Engineer: The target is a KTSC domain-containing protein from Solirubrobacter.

Target sequence: MKRVEWQPCSSAAIDRYRYRAGALEIVFADSDEYYTFPCSEMLYEEFLVAPSKGRFVNGVLKPHAETLGWTPTPKPL

Starting nanobody: EVQLQASGGGLVQPGGSLRLSCAASGIILSSYMVSWYRQAPGKQREVVATILLRGFTLYQDSVEGRFTISRDMAKNTVYLQMNSLKPEDTAVYFCNANDLSPSWTQYWGQGTQVTVSS

Folding the sequences together gives this model.
């Protein structure tokens, strides 16, 4: 059984991310917290290929969460 | 030079259908986030549908189930199929291509008028 691991990110805005169970968890730079975004596997593939993952979070993931009535809230690591 | 050409607008009765086309030159649309926007007189421009690099689609609540964004990679063209049209869909429609890069480079097409009138 393989655990889902945090993936490092080369973005200035994002330290690392982790995908599991229809959600994408993101630790922003200089943060002790993570945020959870609703994210299907298909949308996760879009995140993975995005030229700027930080721009993708603000321009795609946040608006998508809002259309679903989801307010991403921080949780401690 | 990058050009986006939106077409396919027209006058249609409520309940009718139209298909808008956004044909591109100078860029490959499948490498861009492509969106259809609309602007009615006296109102702010708003996004109605978006297709992402791998084909994920997003819709404004008021058009979901009635409008479908799609693309034809061979023709380098993005479409908006608009069904069950309502008078409130009356607007000038624009296509937009966004490279999703740190620079957030965008290209806009000329508008095409859609008028839904009984």
């Amino acid at each position: 059984m393989k655990r889902v691991e945090w993936q490092p990110c080369s973005s200035a805005a994002i330290d690392r991310y982790r995908y599991r169970a229809g959600a994408l968890e993101i630790v922003f730079a200089d943060s002790d917290e993570y945020y959870t975004f609703p994210c299907s596997e298909m949308l996760y593939e879009e995140f993975l290929v995005a030229p700027s993952k930080g721009r993708f979070v603000n321009g795609v993931l946040k608006p998508h969460a809002e259309t679903l009535g989801w307010t991403p809230t921080p949780k401690p690591l | 030079e990058v050009q986006l050409q939106a077409s396919g607008g027209g006058l249609v009765q409520p309940g009718g259908s139209l298909r808008l086309s956004c044909a591109a030159s100078g860029i490959i649309l499948s490498s861009y986030m492509v969106s259809w926007y609309r602007q009615a007189p006296g109102k702010q421009r708003e996004v109605v549908a978006t297709i992402l690099l791998r084909g994920f689609t997003l819709y404004q609540d008021s058009v979901e189930g009635r409008f479908t964004i799609s693309r034809d990679m061979a023709k380098n063209t993005v479409y908006l199929q608009m069904n069950s049209l309502k008078p409130e869909d009356t607007a000038v429609y624009f296509c937009n291509a966004n490279d999703l890069s740190p620079s957030w480079t965008q290209y806009w097409g000329q508008g095409t008028q859609v008028t839904v009138s009984s």

Analyst: All structures and outcomes here are computed rather than measured, so real binding may differ.

Engineer: Numbering sequentially along each chain, what do Leu52→Ile in the nanobody's CDR2 and Leu100→Val and Pro102→Ser in CDR3 do?

Analyst: They are predicted to weaken binding sharply. In the starting design, our template, Leu52 rests against the target's Glu46, Phe56 and Val60, while Leu100 and Pro102 hold its Pro51–Arg55 stretch. The candidate has no reliable pose, and no single change can be blamed.

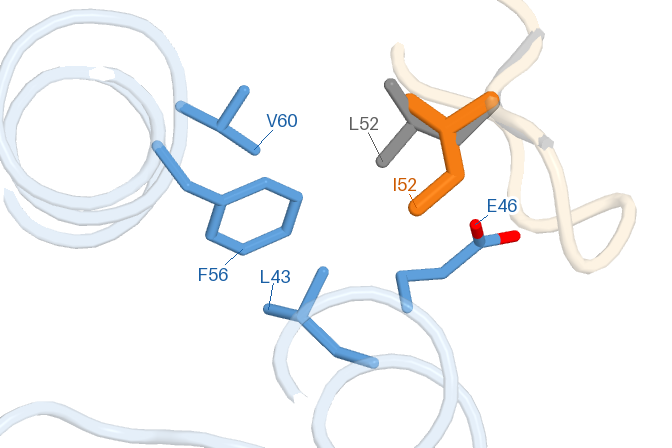
Leu52→Ile overlaid on the template's pose near target Glu46, Phe56 and Val60, with the old side chain gray, the new one orange and target residues blue. These views use one predicted model apiece and draw its polar contacts as dashes; a bond that most other predictions lack is treated as absent in the text.

Engineer: What about Asn98→Asp, in CDR3?

Analyst: It ranks far lower. Asn98 has no steady contact with the target, so lost contacts don't explain why the placement becomes uncertain.

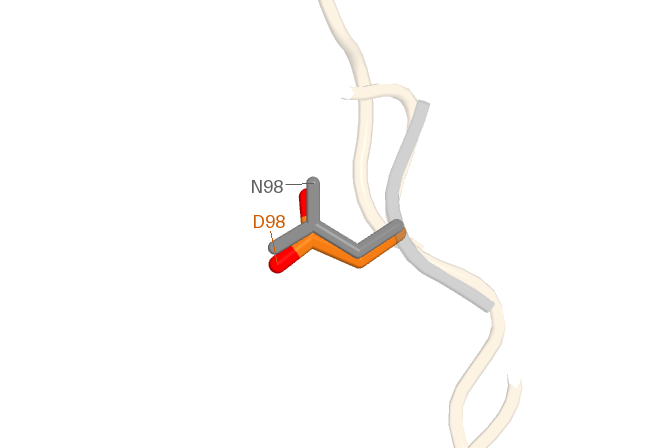
Asn98→Asp on the template's pose, with no target residue close enough to draw.

Engineer: And Leu53→His in CDR2, with Leu100→Asn and Ser101→Asp?

Analyst: Predicted binding is much weaker, with no dependable pose. Leu53 and Leu100 hydrogen-bond through their backbones to target Glu46 and Ser52, and Ser101 only grazes the target. Making both leucines polar may cost hydrophobic cover around those bonds.

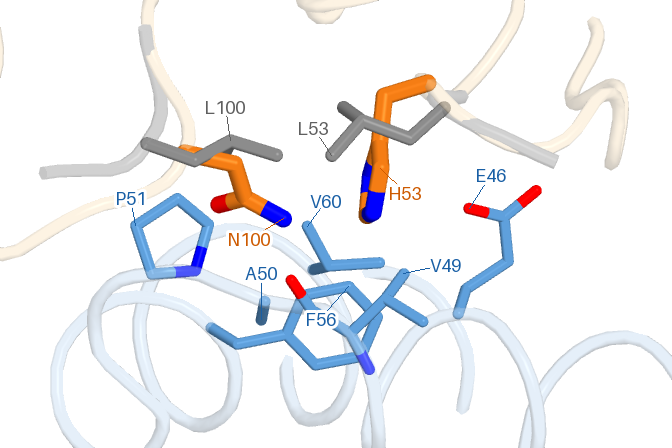
Leu100→Asn and Leu53→His on the template's pose, near target Glu46, Val49 and Pro51.

Engineer: How does Leu58→Val in CDR2 fare with Leu100→Phe and Ser101→Asp?

Analyst: That candidate ranks far below the template and cannot be placed reliably. Valine may be too short to reach target His64 as Leu58 does, though the bulk and charge added near target Pro51 could matter as much.

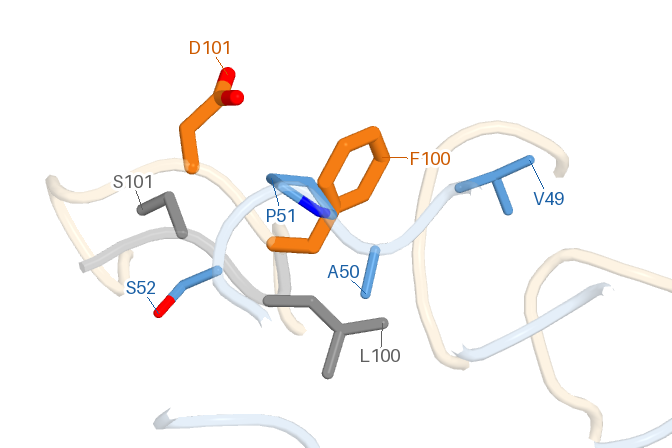
Leu100→Phe and Ser101→Asp on the template's pose, beside target Pro51 and Ser52.

Engineer: What does Leu53→Val do alone?

Analyst: It ranks lower, and the pose is uncertain. Position 53 binds target Glu46 through its backbone, which valine also offers, so the contacts give no clear reason.

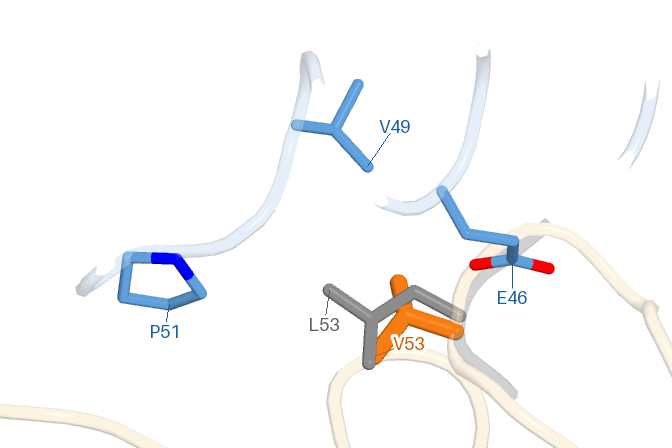
Leu53→Val on the template's pose, near target Glu46, Val49 and Pro51.

Engineer: Suppose we combine Leu52→Ile, Leu53→Ile and Leu58→Val.

Analyst: The set is predicted to weaken binding greatly, leaving no trustworthy pose. All three replacements branch next to the backbone, which might disturb how CDR2 meets target Glu46, Val60 and His64.

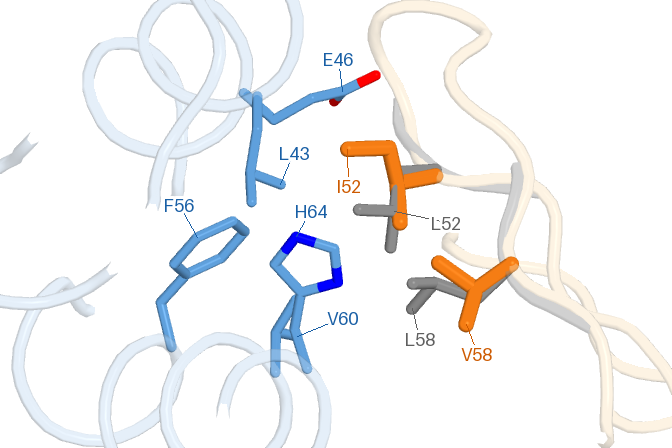
Leu52→Ile and Leu58→Val on the template's pose, near target Glu46, Phe56, Val60 and His64.

Engineer: What about Leu53→Val and Arg54→Leu in CDR2, with Trp104→Gly in CDR3?

Analyst: This ranks higher and becomes the template. Val53 and Leu54 keep the backbone bonds to target Glu46. Leu54 lies against Glu45, Glu46 and Val49 as arginine did, suggesting that this helical patch needs no positive charge.

Gly104 gives up tryptophan's packing on target Arg55 and Gly59, and Leu100 leaves Pro51, but Ser101 gains a backbone hydrogen bond to Arg55. Since Val53 alone ranked lower, the benefit appears to depend on one or both of its companions.

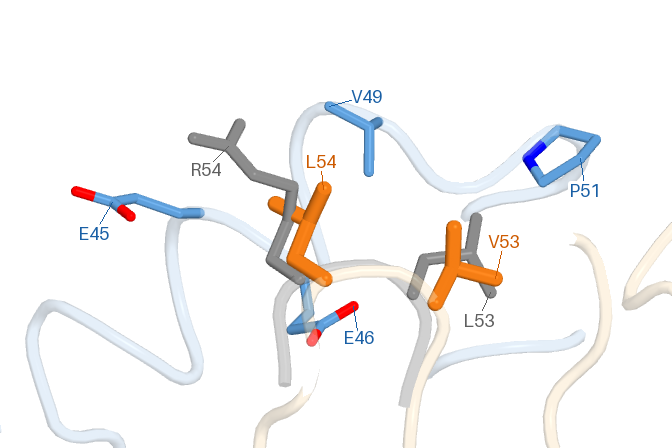
Arg54→Leu and Leu53→Val beside target Glu45, Glu46, Val49 and Pro51.

Engineer: How about Leu58→Met?

Analyst: It is predicted to strengthen binding, so Met58 joins the template. Leucine touched target His64, whereas methionine settles against Val60. Its flexible, unbranched chain may fit that hydrophobic surface more easily.

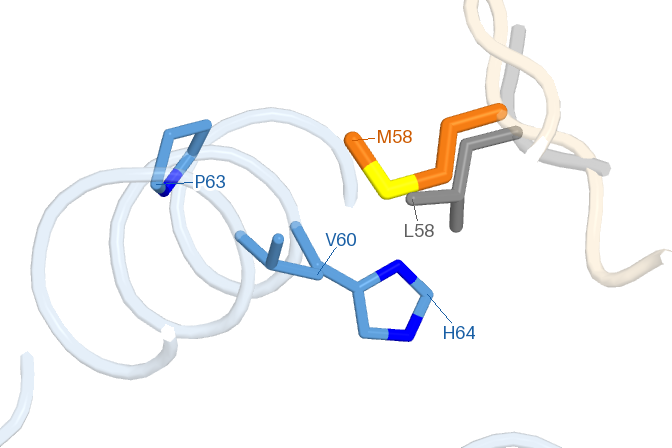
Leu58→Met near target Val60, Pro63 and His64.

Engineer: And the nanobody's Phe56→Val in CDR2, with Ser103→Thr and Gly104→Tyr in CDR3?

Analyst: The candidate ranks lower. Val56 keeps contact with target Met42, Leu43 and Glu46 but no longer reaches His64. Thr103 loses serine's faint touch on Arg55, while Tyr104 packs against it. Losing the broad ring at 56 is a plausible cause, though it isn't isolated here.

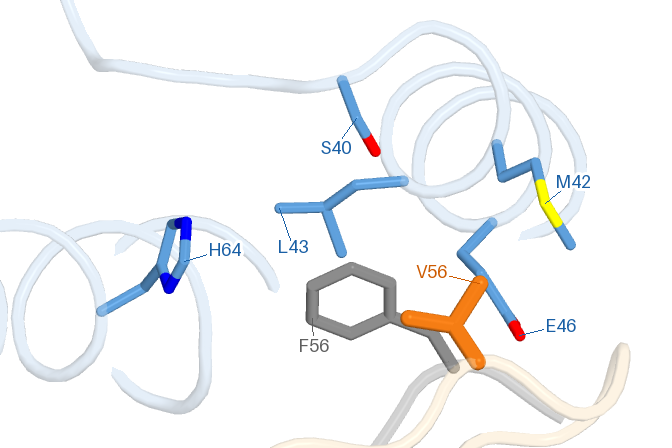
Phe56→Val among target Met42, Leu43, Glu46 and His64.

Engineer: What happens with Tyr32→His in CDR1, plus Val53→Leu and Met58→Tyr?

Analyst: Binding is predicted to weaken markedly, and no convincing pose emerges. Tyr32 has no steady target contact, and leucine is the original residue at 53. A rigid tyrosine may fit poorly where Met58 meets target Val60, but any of the three could contribute.

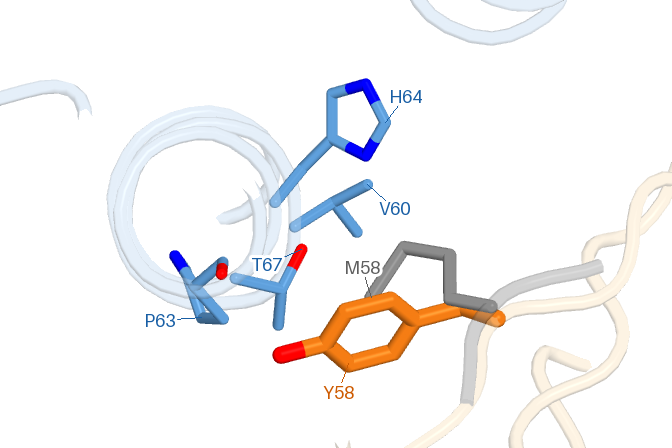
Met58→Tyr on the template's pose, near target Val60, Pro63 and His64.

Engineer: What of Asn98→Asp, Ser101→Gly and Thr105→Ile, all in CDR3?

Analyst: Together they rank higher, and all three enter the template. Asp98 forms a salt bridge with target Arg55, and the unchanged Asp99 gains one too. Gly101 keeps the backbone bond to Arg55, Pro102 loses its contacts with Ser52 and Arg55, and position 105 still has no steady contact.

Asp98 ranked far lower in the starting design, so context matters. Glycine's flexibility may help the loop bring both negative charges to the arginine.

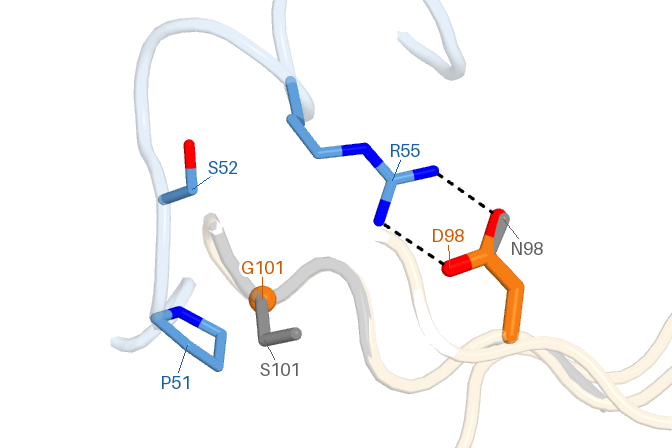
Ser101→Gly and Asn98→Asp near target Pro51, Ser52 and Arg55.

Engineer: How do Leu54→Arg, Asp98→Phe and Gly104→Trp compare?

Analyst: They rank far lower, with no reliable placement. Two restore starting residues, while Phe98 removes a carboxylate paired with target Arg55. That loss is a reasonable suspect, although the effects can't be separated.

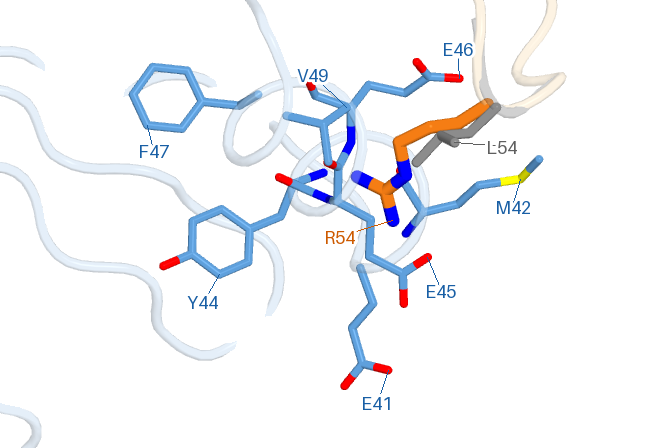
Leu54→Arg on the template's pose, near target Glu45, Glu46 and Val49.

Engineer: And Asp98→Tyr by itself?

Analyst: It is predicted to weaken binding substantially. Tyrosine hydrogen-bonds to and rests on target Arg55, and Leu100 gains contact with Val60, but the salt bridges from both 98 and 99 disappear. Neutral contacts seem a poor substitute for charge pairing here.

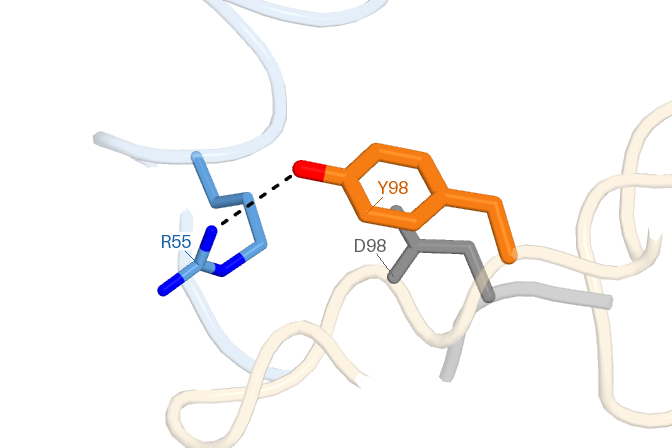
Asp98→Tyr beside target Arg55.

Engineer: What does Leu100→Phe do?

Analyst: It ranks lower. The backbone bond to target Ser52 stays, and the ring adds packing on the target's Arg55, Phe56, Gly59 and Val60. The contacts don't explain the drop, but they show that touching more of the target need not help.

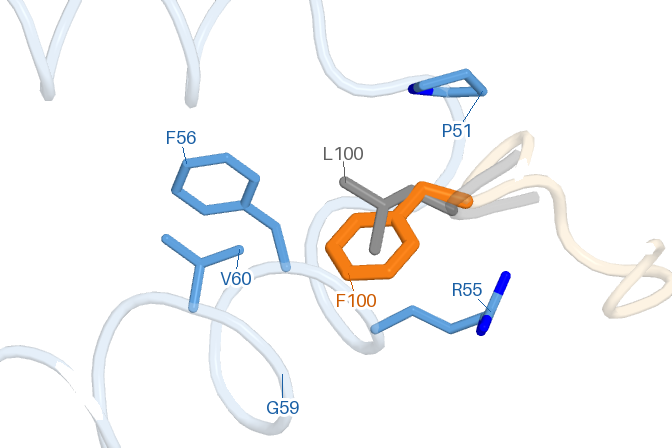
Leu100→Phe near target Arg55, Phe56, Gly59 and Val60.

Engineer: Is Leu52→Met any different?

Analyst: Predicted binding weakens here too. Methionine meets the same target residues as leucine: Glu46, Phe56 and Val60. The nanobody's Met33 gains contact with Val60, while its Phe56 loses His64. Leucine's shape may hold the neighbouring side chains in a better arrangement.

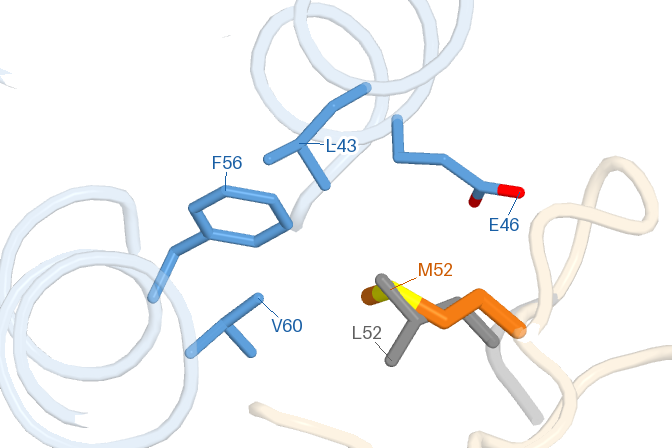
Leu52→Met against target Leu43, Glu46, Phe56 and Val60.

Engineer: What about Phe56→Ser in the nanobody?

Analyst: That ranks below the template. Serine keeps the backbone bond to target Glu46 and adds another hydrogen bond to it, but loses Met42, Leu43 and His64. As with valine, the result suggests that this spot favors a large hydrophobic side chain.

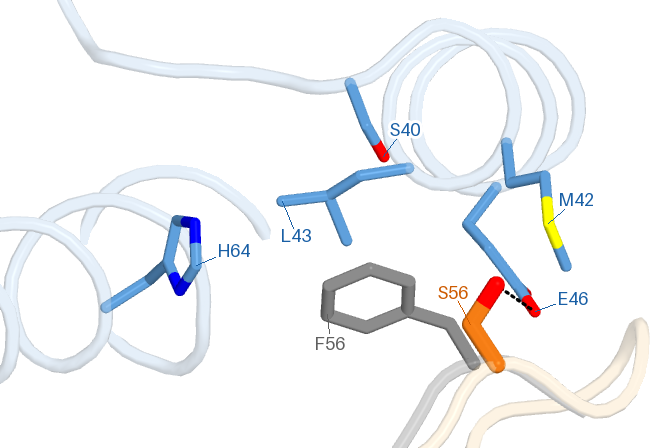
Phe56→Ser near target Met42, Leu43, Glu46 and His64.

Engineer: And Leu54→Tyr, Met58→Gln and Leu100→Val together?

Analyst: They are predicted to weaken binding severely, and the pose is unresolved. In the template, Leu54 covers target Glu45, Glu46 and Val49, Met58 now touches His64, and Leu100 bonds to Ser52. Bulk, polarity and branching change at once, so the cause stays open.

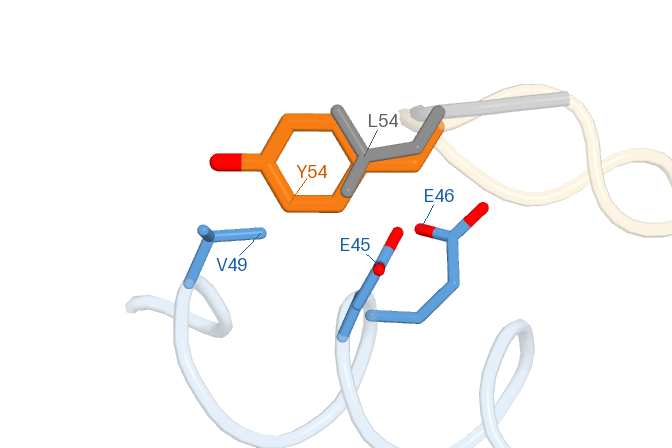
Leu54→Tyr on the template's pose, beside target Glu45, Glu46 and Val49.

Engineer: How does Leu100→Thr fare?

Analyst: It ranks far lower. The backbone bond to target Ser52 survives, but neighbouring Asp99 loses its salt bridge to Arg55. Leucine may help shape the loop so that Asp99 can reach.

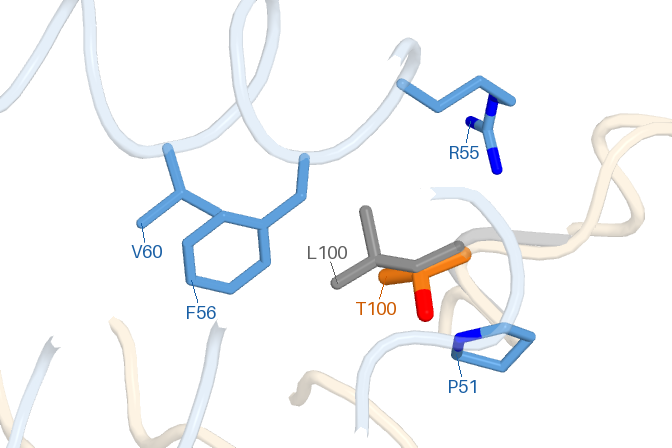
Leu100→Thr near target Pro51, Arg55, Phe56 and Val60.

Engineer: What about Gly101→Trp?

Analyst: Binding is predicted to weaken greatly. Tryptophan keeps the backbone bond to target Arg55 and leans on Pro51, while Leu100 and Pro102 gain contact with Arg55 and Ser52, respectively. Yet Asp99 again loses its salt bridge, perhaps because the bulky residue shifts the loop.

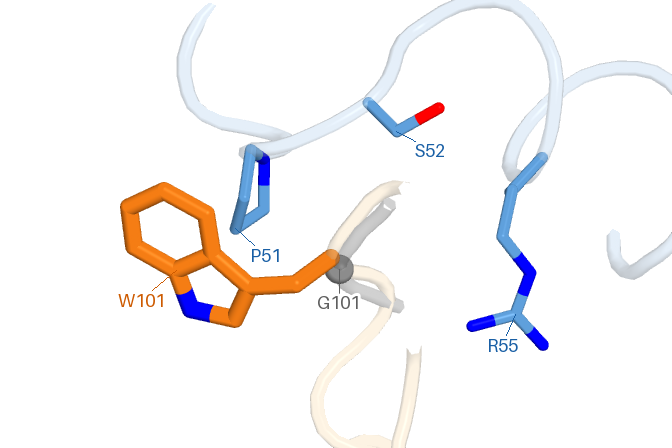
Gly101→Trp beside target Pro51, Ser52 and Arg55.

Engineer: Which design is best overall?

Analyst: The template carrying Leu53→Val, Arg54→Leu, Leu58→Met, Asn98→Asp, Ser101→Gly, Trp104→Gly and Thr105→Ile. It ranks far higher than the start, and its interface is predicted with confidence.

Final sequence: EVQLQASGGGLVQPGGSLRLSCAASGIILSSYMVSWYRQAPGKQREVVATILVLGFTMYQDSVEGRFTISRDMAKNTVYLQMNSLKPEDTAVYFCNADDLGPSGIQYWGQGTQVTVSS

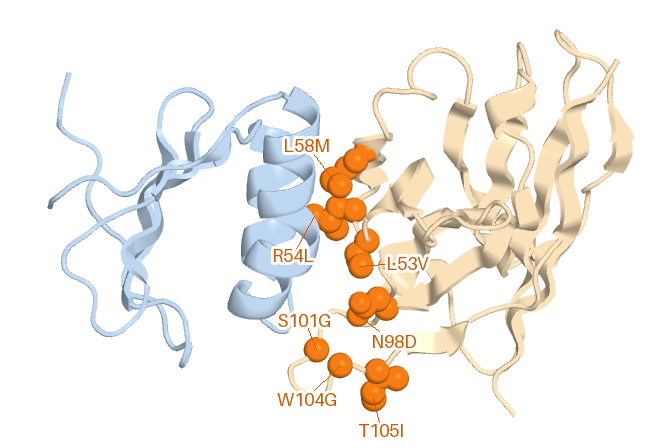
The whole final complex, with the target pale blue, the nanobody pale orange and side chains that differ from the start as orange spheres.

Engineer: What does this target want from a binder?

Analyst: The predictions favor two anchors. In CDR2, the backbone of residues 53–56 hydrogen-bonds to target Glu46, surrounded by hydrophobic side chains: leucine at 52 and 54, a large ring at 56 and flexible methionine at 58. In CDR3, Asp98 and Asp99 pair with target Arg55, while the backbones of Leu100 and Gly101 bond to Ser52 and Arg55. Support for Val53, Leu54, Gly104 and Ile105 comes only from combined changes.

The predictions argue against shrinking the nanobody's Phe56, replacing Leu52 or Leu100, or adding bulk at 101. Above all, they disfavor trading the salt bridges for extra packing: every posed candidate that loses Asp99's link to Arg55 ranks far lower.